# Fitting a helical minibinder to a thioesterase

The starting design is a 94-residue minibinder that lays its third and fourth helices against several strands and a loop of its target, a thioesterase. All structures and effects described here come from computational prediction, and real binding may differ.

Target sequence: MTDRAYVDDGHCFACGPLNPDGLHLEFAPDGDDGVRAKIALPEKFQGWRGTAHGGIVMTLIDEAMAHACGRVGERGVTASMDLRFRAPVPLGEPLVVSATVRWKRRNVLGLDASIELADGTLLASAEGSFVSRGPLGKERYGIPDAV

Starting binder: SSAEEFLDALDGLDFRDFLEAMQRLMDPVERADASGAPPLLDESELWRVLDRADERADEAERAGELNAELQEMYDSLVIRMGAQLRRYERRRRQ

The two are predicted to dock like this:
């Protein structure tokens, strides 16, 4: 199961450094069970004038949760998510995207995530369940050890 | 606790039937919460129920009885319970 079923080849739309059309999210550790990324969205990700497309907001959240699973050593795949759009997510302004693993039972992980402005204003929040497809291995980007 | 006594009553079921009974238990738990009624199982009790399901899954695995179908049934149950636990947490924070 862990060999090649879920391989990250660097082309992920959200965080892949080799995908020229991607978001290029870079997550850092945020405590023992969480991650955080900073990003300002280019205008090409527009939905309504001046705001990010709701699907891009969902992509940011989903990717944060997946990286938080990696923070606790698991290759997590999305099973379910409840997302709340609290306010429009502006283009071009610094955002903080974060997620934390709240609990784990066998293969299932429970997560929280959010998108905030740099000043802490909450723009979106989510809770979700991810299913582990095995330990996070050395296949990410073809480079040994992931976060 | 009343959650443990309830779960002990279900311990006579094989693992498949246990998982199915637990799924059915979630119906009135969710309905009570959705209607604003007092919880059938509060947040603490639901965590204890989830822990018992985890113990039963471990027992099945050690006995060589945890096949892929049962693993999927367990995962589905835990995802559902997790969603309800998140709803309880959200209410607490309001």
């Amino acid at each position: 199961m862990t060999d090649r079923a879920y391989v990250d080849d660097g082309h992920c739309f959200a965080c892949g450094p080799l995908n020229p059309d991607g978001l290029h999210l870079e997550f850092a550790p945020d405590g023992d069970d969480g991650v955080r990324a900073k990003i300002a969205l280019p205008e090409k990700f527009q939905g309504w004038r001046g705001t990010a497309h709701g699907g891009i907001v969902m992509t940011l959240i989903d990717e944060a949760m997946a990286h938080a699973c990696g923070r606790v050593g698991e290759r997590g795949v999305t099973a379910s998510m409840d997302l709340r759009f609290r306010a429009p997510v502006p283009l071009g302004e610094p955002l903080v995207v974060s997620a934390t693993v709240r609990w784990k039972r066998r293969n299932v992980l429970g997560l929280d995530a959010s998108i905030e402005l740099a000043d802490g204003t909450l723009l979106a929040s989510a809770e979700g369940s991810f299913v582990s497809r095995g330990p996070l291995g050395k296949e990410r980007y073809g480079i040994p050890d992931a976060v | 606790s009343s959650a443990e006594e309830f779960l002990d009553a279900l311990d006579g079921l094989d693992f498949r039937d246990f998982l199915e009974a637990m799924q059915r238990l979630m119906d009135p738990v969710e309905r009570a919460d959705a209607s604003g009624a007092p919880p059938l199982l509060d947040e603490s009790e639901l965590w204890r129920v989830l822990d018992r399901a985890d113990e039963r899954a471990d027992e099945a695995e050690r006995a060589g009885e945890l096949n892929a179908e049962l693993q999927e049934m367990y995962d589905s149950l835990v995802i559902r319970m997790g969603a309800q636990l998140r709803r309880y947490e959200r209410r607490r924070r309001q």

On binder helix 3, Trp47, Leu50 and Asp51 gather around target Arg105, while Ala57, Asp58 and Glu61 meet target Arg106 in the loop. Helix 4 sets Val78 and Ile79 against target Val108, then reaches target Asp82 and Glu127 with Arg86 and Arg90. Throughout, residues belong to the binder unless marked as the target's.

## 1. L66E

Leu66, in a binder loop, only grazes target Arg106. What happens when L66E offers that arginine a negative charge?

Predicted affinity holds about level, and the mutation is not kept. Glu66 does form a salt bridge with target Arg106, but Asp58 and Glu61 already pair with that arginine, so another acid may add little.

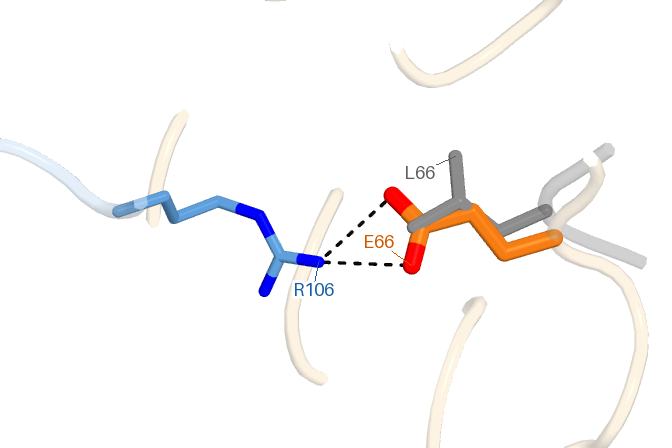
L66E beside target Arg106, with the old side chain in gray, the new one in orange and the target in blue. Here and below, any dashes link polar atoms that lie close in one sampled model; some don't hold up in repeat predictions, and the text doesn't count them.

## 2. D58M/I79F

Asp58 forms a salt bridge with target Arg106, and Ile79 rests on target Ala79, Val108 and Ser129. How does the binder fare with the larger, hydrophobic side chains of D58M/I79F?

Predicted affinity falls sharply, and the starting design stays. The variant has no reliable placement on the target. Methionine cannot keep the salt bridge and phenylalanine may crowd the strands, so either could be responsible.

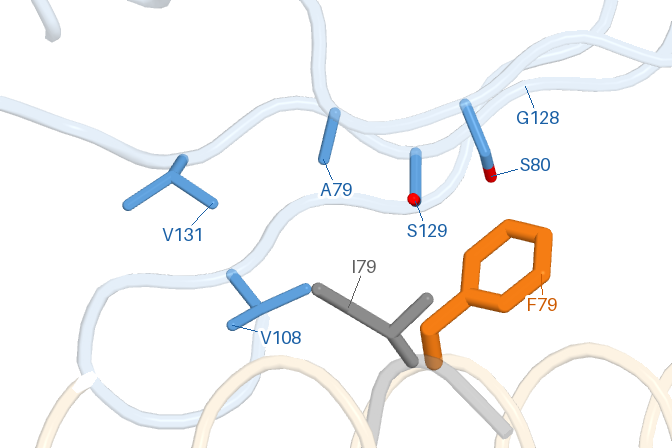
I79F among target residues including Ala79, Val108 and Ser129.

## 3. L50F/E61Q

On helix 3, Leu50 leans on target Arg105 and Glu61 pairs with target Arg106. What follows when L50F/E61Q adds a ring and removes a charge?

The result is a large predicted loss, with no trustworthy bound structure. A poorly fitting ring and weaker attraction to the arginine are both plausible causes, and neither mutation is kept.

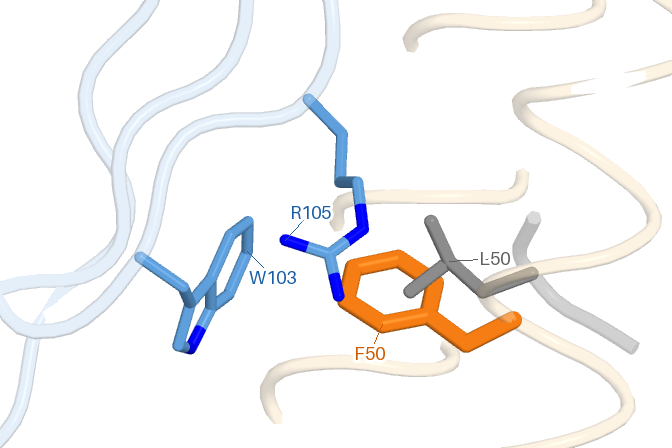
L50F beside target Trp103 and Arg105.

## 4. A57I/I79L

Ala57 touches target Arg106, while Ile79 sits over target Ala79, Val108 and Ser129. Does A57I/I79L, which alters size and shape but no charge, make a difference?

It does: predicted affinity falls steeply, and the variant is dropped. Its position on the target is uncertain. Isoleucine may be too bulky at 57, or leucine's branching may suit 79 poorly.

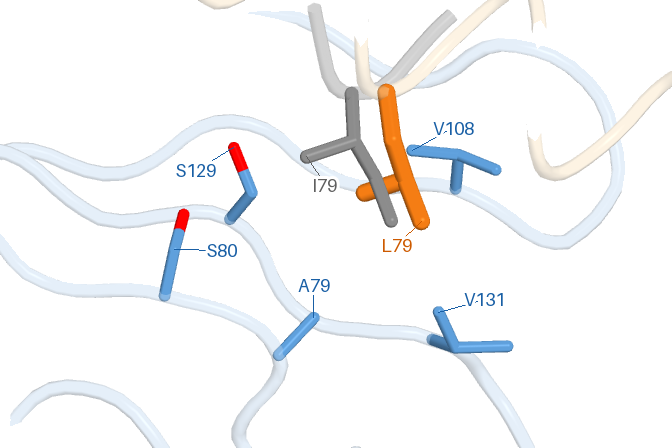
I79L facing target Ala79, Val108, Ser129 and their neighbours.

## 5. Q71E/I79V

Gln71, on helix 4, brushes target Arg106 and Asn107. What comes of Q71E/I79V, which makes it acidic and also trims Ile79 where it meets target Ala79, Val108 and Ser129?

Predicted affinity rises, making this the best design so far. Glu71 hydrogen-bonds to target Asn107, and Val79 keeps the same partners as isoleucine. A carboxylate probably suits this positive, polar loop, although this variant alone cannot divide the credit.

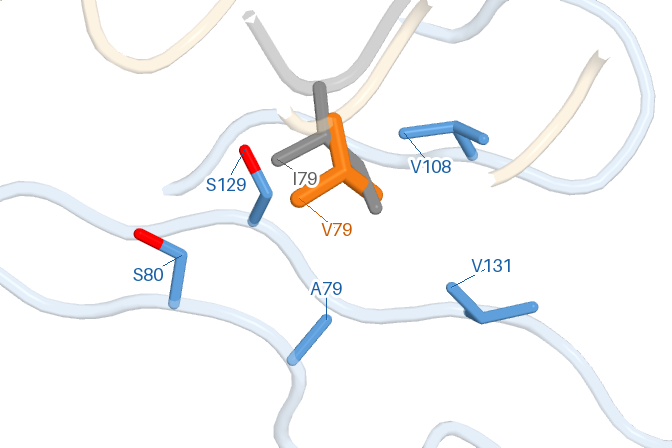
I79V against the target surface around Ala79, Val108 and Ser129.

## 6. D75F

Asp75, on helix 4, lies against the hydrophobic target Val108. Would the nonpolar ring of D75F be a closer match?

This single mutation brings a large predicted loss and is discarded. With no dependable complex to inspect, the cause is an inference: the ring may not fit, or the site may need a polar group beside the target loop.

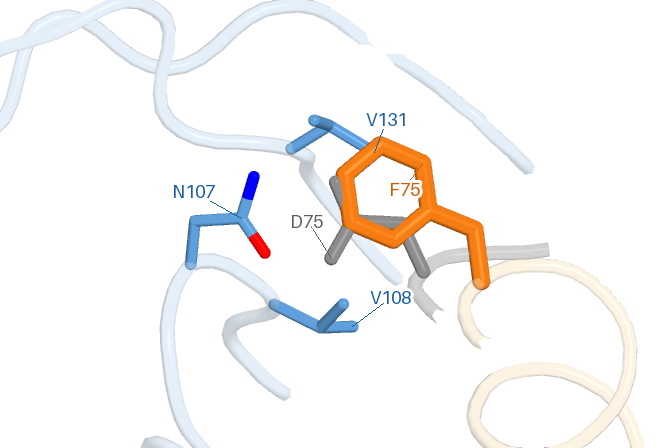
D75F near target Asn107, Val108 and Val131.

## 7. Y74F/E89R

Tyr74 rests against target Arg106, while Glu89, farther along helix 4, has no consistent partner in the best design so far. What does Y74F/E89R do by removing a hydroxyl and reversing a charge?

It yields a predicted gain, and both mutations carry forward. Phe74 still lies on target Arg106, and Arg89 forms salt bridges with target Asp112 and Glu127, despite approaching the positive target Arg102. The new pairing is a likely explanation, but Y74F may contribute too.

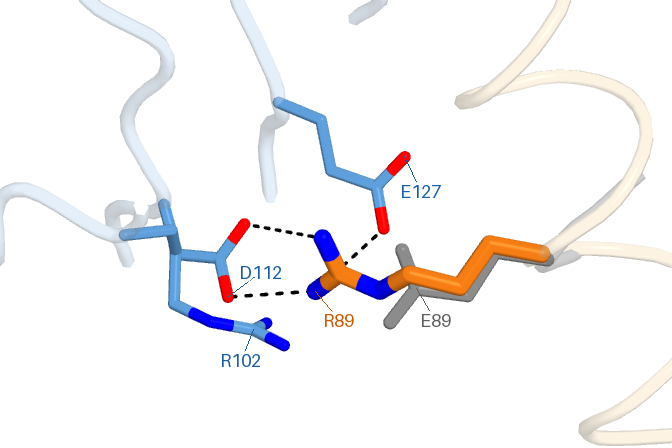
E89R with target Arg102, Asp112 and Glu127.

## 8. D51K/F74E

Asp51 is salt-bridged to target Arg105, and Phe74 lies along target Arg106. How do these arginines receive D51K/F74E?

Predicted affinity falls a long way, so the variant is set aside. No convincing bound arrangement emerges. Lysine probably turns attraction into repulsion, and glutamate gives up the aromatic surface, but the two effects cannot be separated.

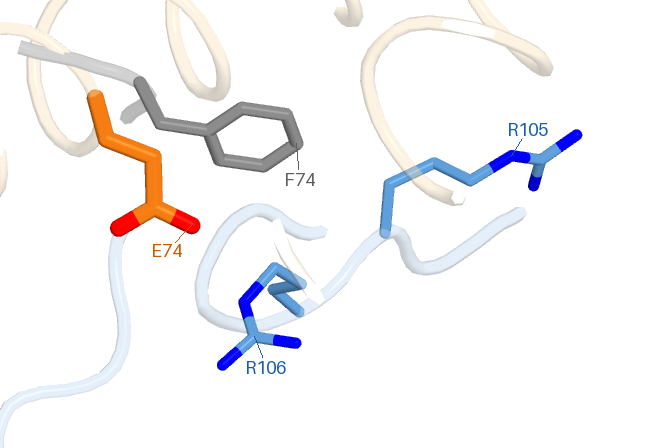
F74E near target Arg105 and Arg106, with the variant laid onto the earlier design's pose.

## 9. L50M/G82L

Leu50 contacts target Arg105, and Gly82 on helix 4 scarcely reaches target Trp103. What if L50M/G82L makes the first more flexible and gives the second a side chain?

The predicted loss is large, and neither mutation stays. Met50 keeps its contact, Leu82 meets target Trp103, and Asp54 gains a salt bridge to target Arg105. However, Val78 leaves target Trp103, and Arg89 parts from target Asp112 and Arg102. Added bulk may be shifting helix 4, though the methionine cannot be ruled out.

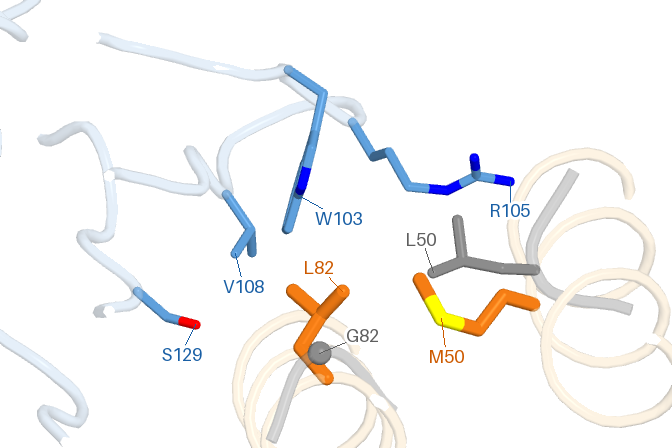
L50M/G82L with target Trp103, Arg105, Val108 and Ser129.

## 10. R93V

Arg93, in the binder's tail, now forms a salt bridge with target Glu127. How much changes when R93V puts a short, neutral side chain there?

Very little changes in predicted affinity, and Arg93 stays. Val93 finds no lasting contact, which suggests the bridge is dispensable, perhaps because Arg89 already engages the same glutamate.

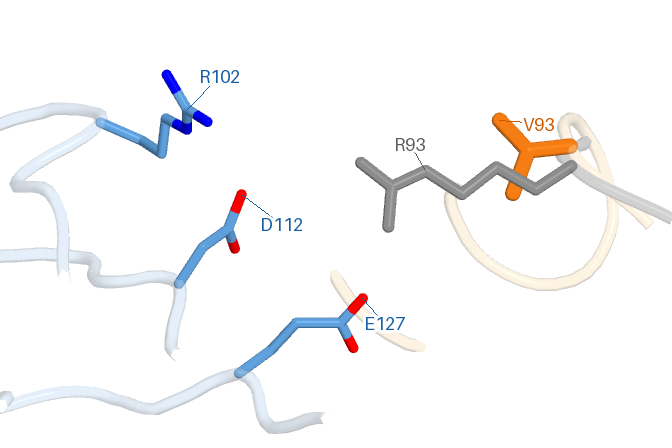
R93V with target Arg102, Asp112 and Glu127.

## 11. A57E

The methyl group of Ala57 sits against target Arg106. Is the opposite charge, supplied by A57E, welcome beside that arginine?

Predicted affinity falls heavily, and alanine is retained. The variant cannot be placed with confidence. Together with A57I/I79L, this suggests that position 57 has room only for a small side chain, whatever its charge.

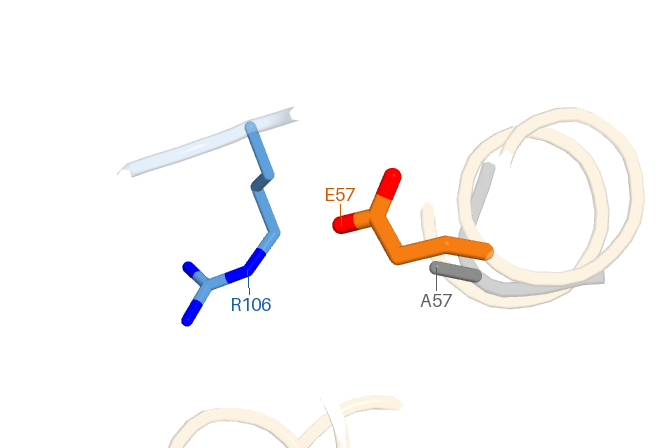
A57E beside target Arg106.

## 12. D54T

Asp54, on helix 3, touches target Arg105 without forming a salt bridge. Where does D54T, with its neutral, branched threonine, take the design?

Predicted affinity rises, and the variant becomes the best design so far. Thr54 nestles against both target Arg105 and Arg106, while Asp75 loses touch with target Val131. At this spot, fitting the arginines' shape seems to matter more than matching their charge.

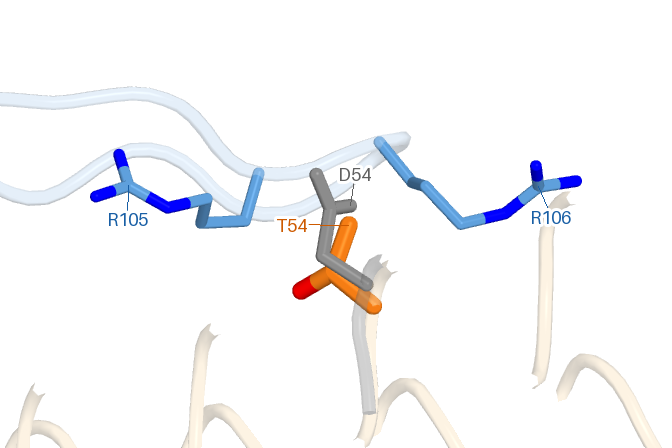
D54T with target Arg105 and Arg106.

## 13. L50P/D58K

Leu50 lies against target Arg105, and Asp58 pairs with target Arg106. How does helix 3 respond to L50P/D58K?

A large predicted loss rules the pair out. Pro50 hardly reaches its arginine, and Lys58 has no stable partner. Phe74 picks up target Arg105, but Thr54 loses target Arg106, Asp75 its hydrogen bond to target Asn107, and Arg89 its bridge to target Asp112. Proline may distort the helix, while lysine probably repels the target loop.

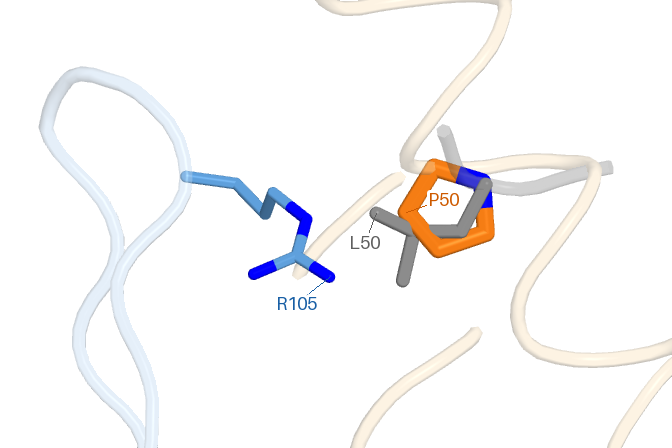
L50P beside target Arg105.

## 14. V79I

Val79 sits on target Ala79, Val108 and Ser129. What happens when V79I restores the original isoleucine?

Predicted affinity is essentially unchanged, so valine remains. Ile79 also reaches target Val131, while Asp75 loses its hydrogen bond to target Asn107. Either residue appears to serve, hinting that Q71E drives the predicted gain of Q71E/I79V, although the surrounding design now differs.

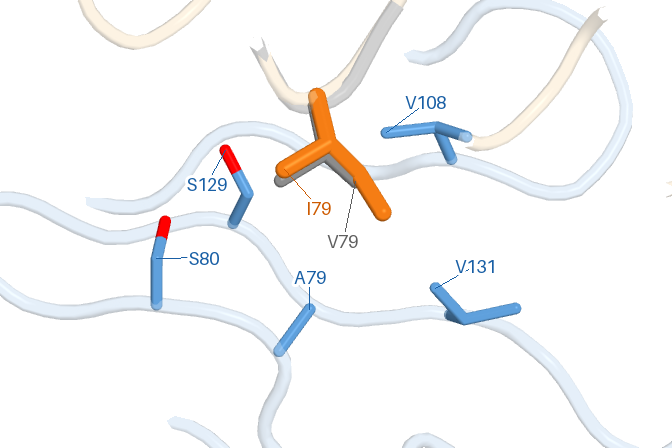
V79I among target residues including Ala79, Val108, Ser129 and Val131.

## 15. R86S

Arg86, on helix 4, forms a salt bridge with target Asp82, hydrogen-bonds to target Ser80 and Ser129, and lies over target Glu127 and Gly128. What is the effect of shortening it with R86S?

Predicted affinity barely moves, and the mutation is not adopted. Ser86 touches only target Glu127, Arg89 loses its bridge to that residue, and Asp75 loses its hydrogen bond to target Asn107. The contacts do not explain why this costs so little.

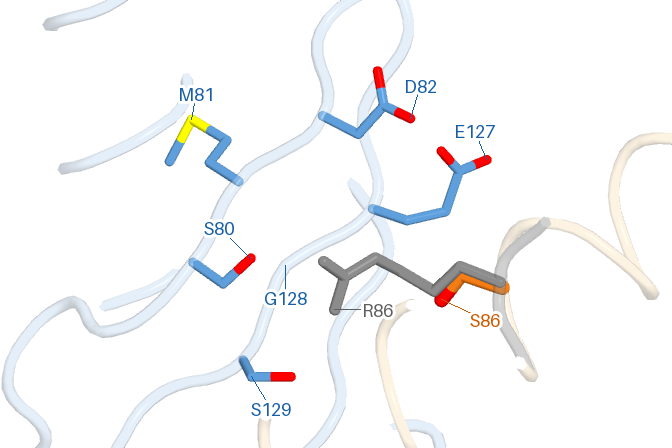
R86S near target residues including Ser80, Asp82, Glu127 and Ser129.

## What this target wants

The best design overall carries D54T/Q71E/Y74F/I79V/E89R and shows a large predicted gain over the start.

Final binder: SSAEEFLDALDGLDFRDFLEAMQRLMDPVERADASGAPPLLDESELWRVLDRATERADEAERAGELNAELEEMFDSLVVRMGAQLRRYRRRRRQ

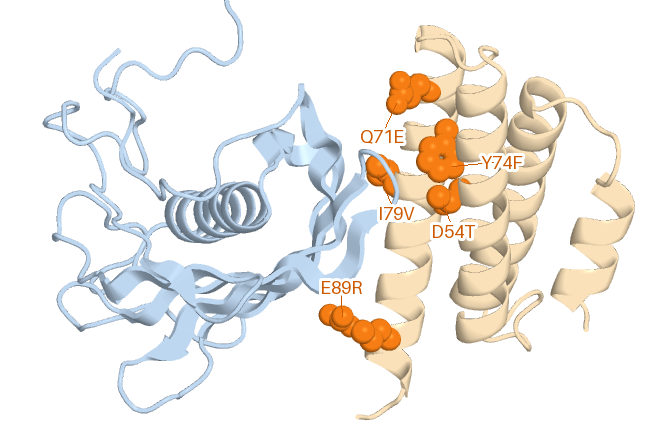
The final complex, with the target in pale blue, the binder in pale orange and side chains that differ from the start as orange spheres.

The predictions favor a binder that surrounds target Arg105 and Arg106 with both charge and close packing. Acids at 51, 58, 61 and 71 supply the salt bridges, while Trp47, Leu50, a neutral Thr54, a small Ala57 and an aromatic residue at 74 supply the fit.

Along helix 4, they favor Asp75 beside target Asn107, valine at 78 against target Trp103 and Val108, and valine or isoleucine at 79. Arginines at 86, 89 and 90 complement target Asp82, Asp112 and Glu127, although Arg86, like Arg93, can be replaced at little predicted cost.

The predictions most clearly disfavor glutamate at 57 and phenylalanine at 75. Paired mutations also argue, less certainly, against removing or reversing the charges at 51, 58 and 61, replacing Leu50, putting leucine or phenylalanine at 79, or adding bulk at 82.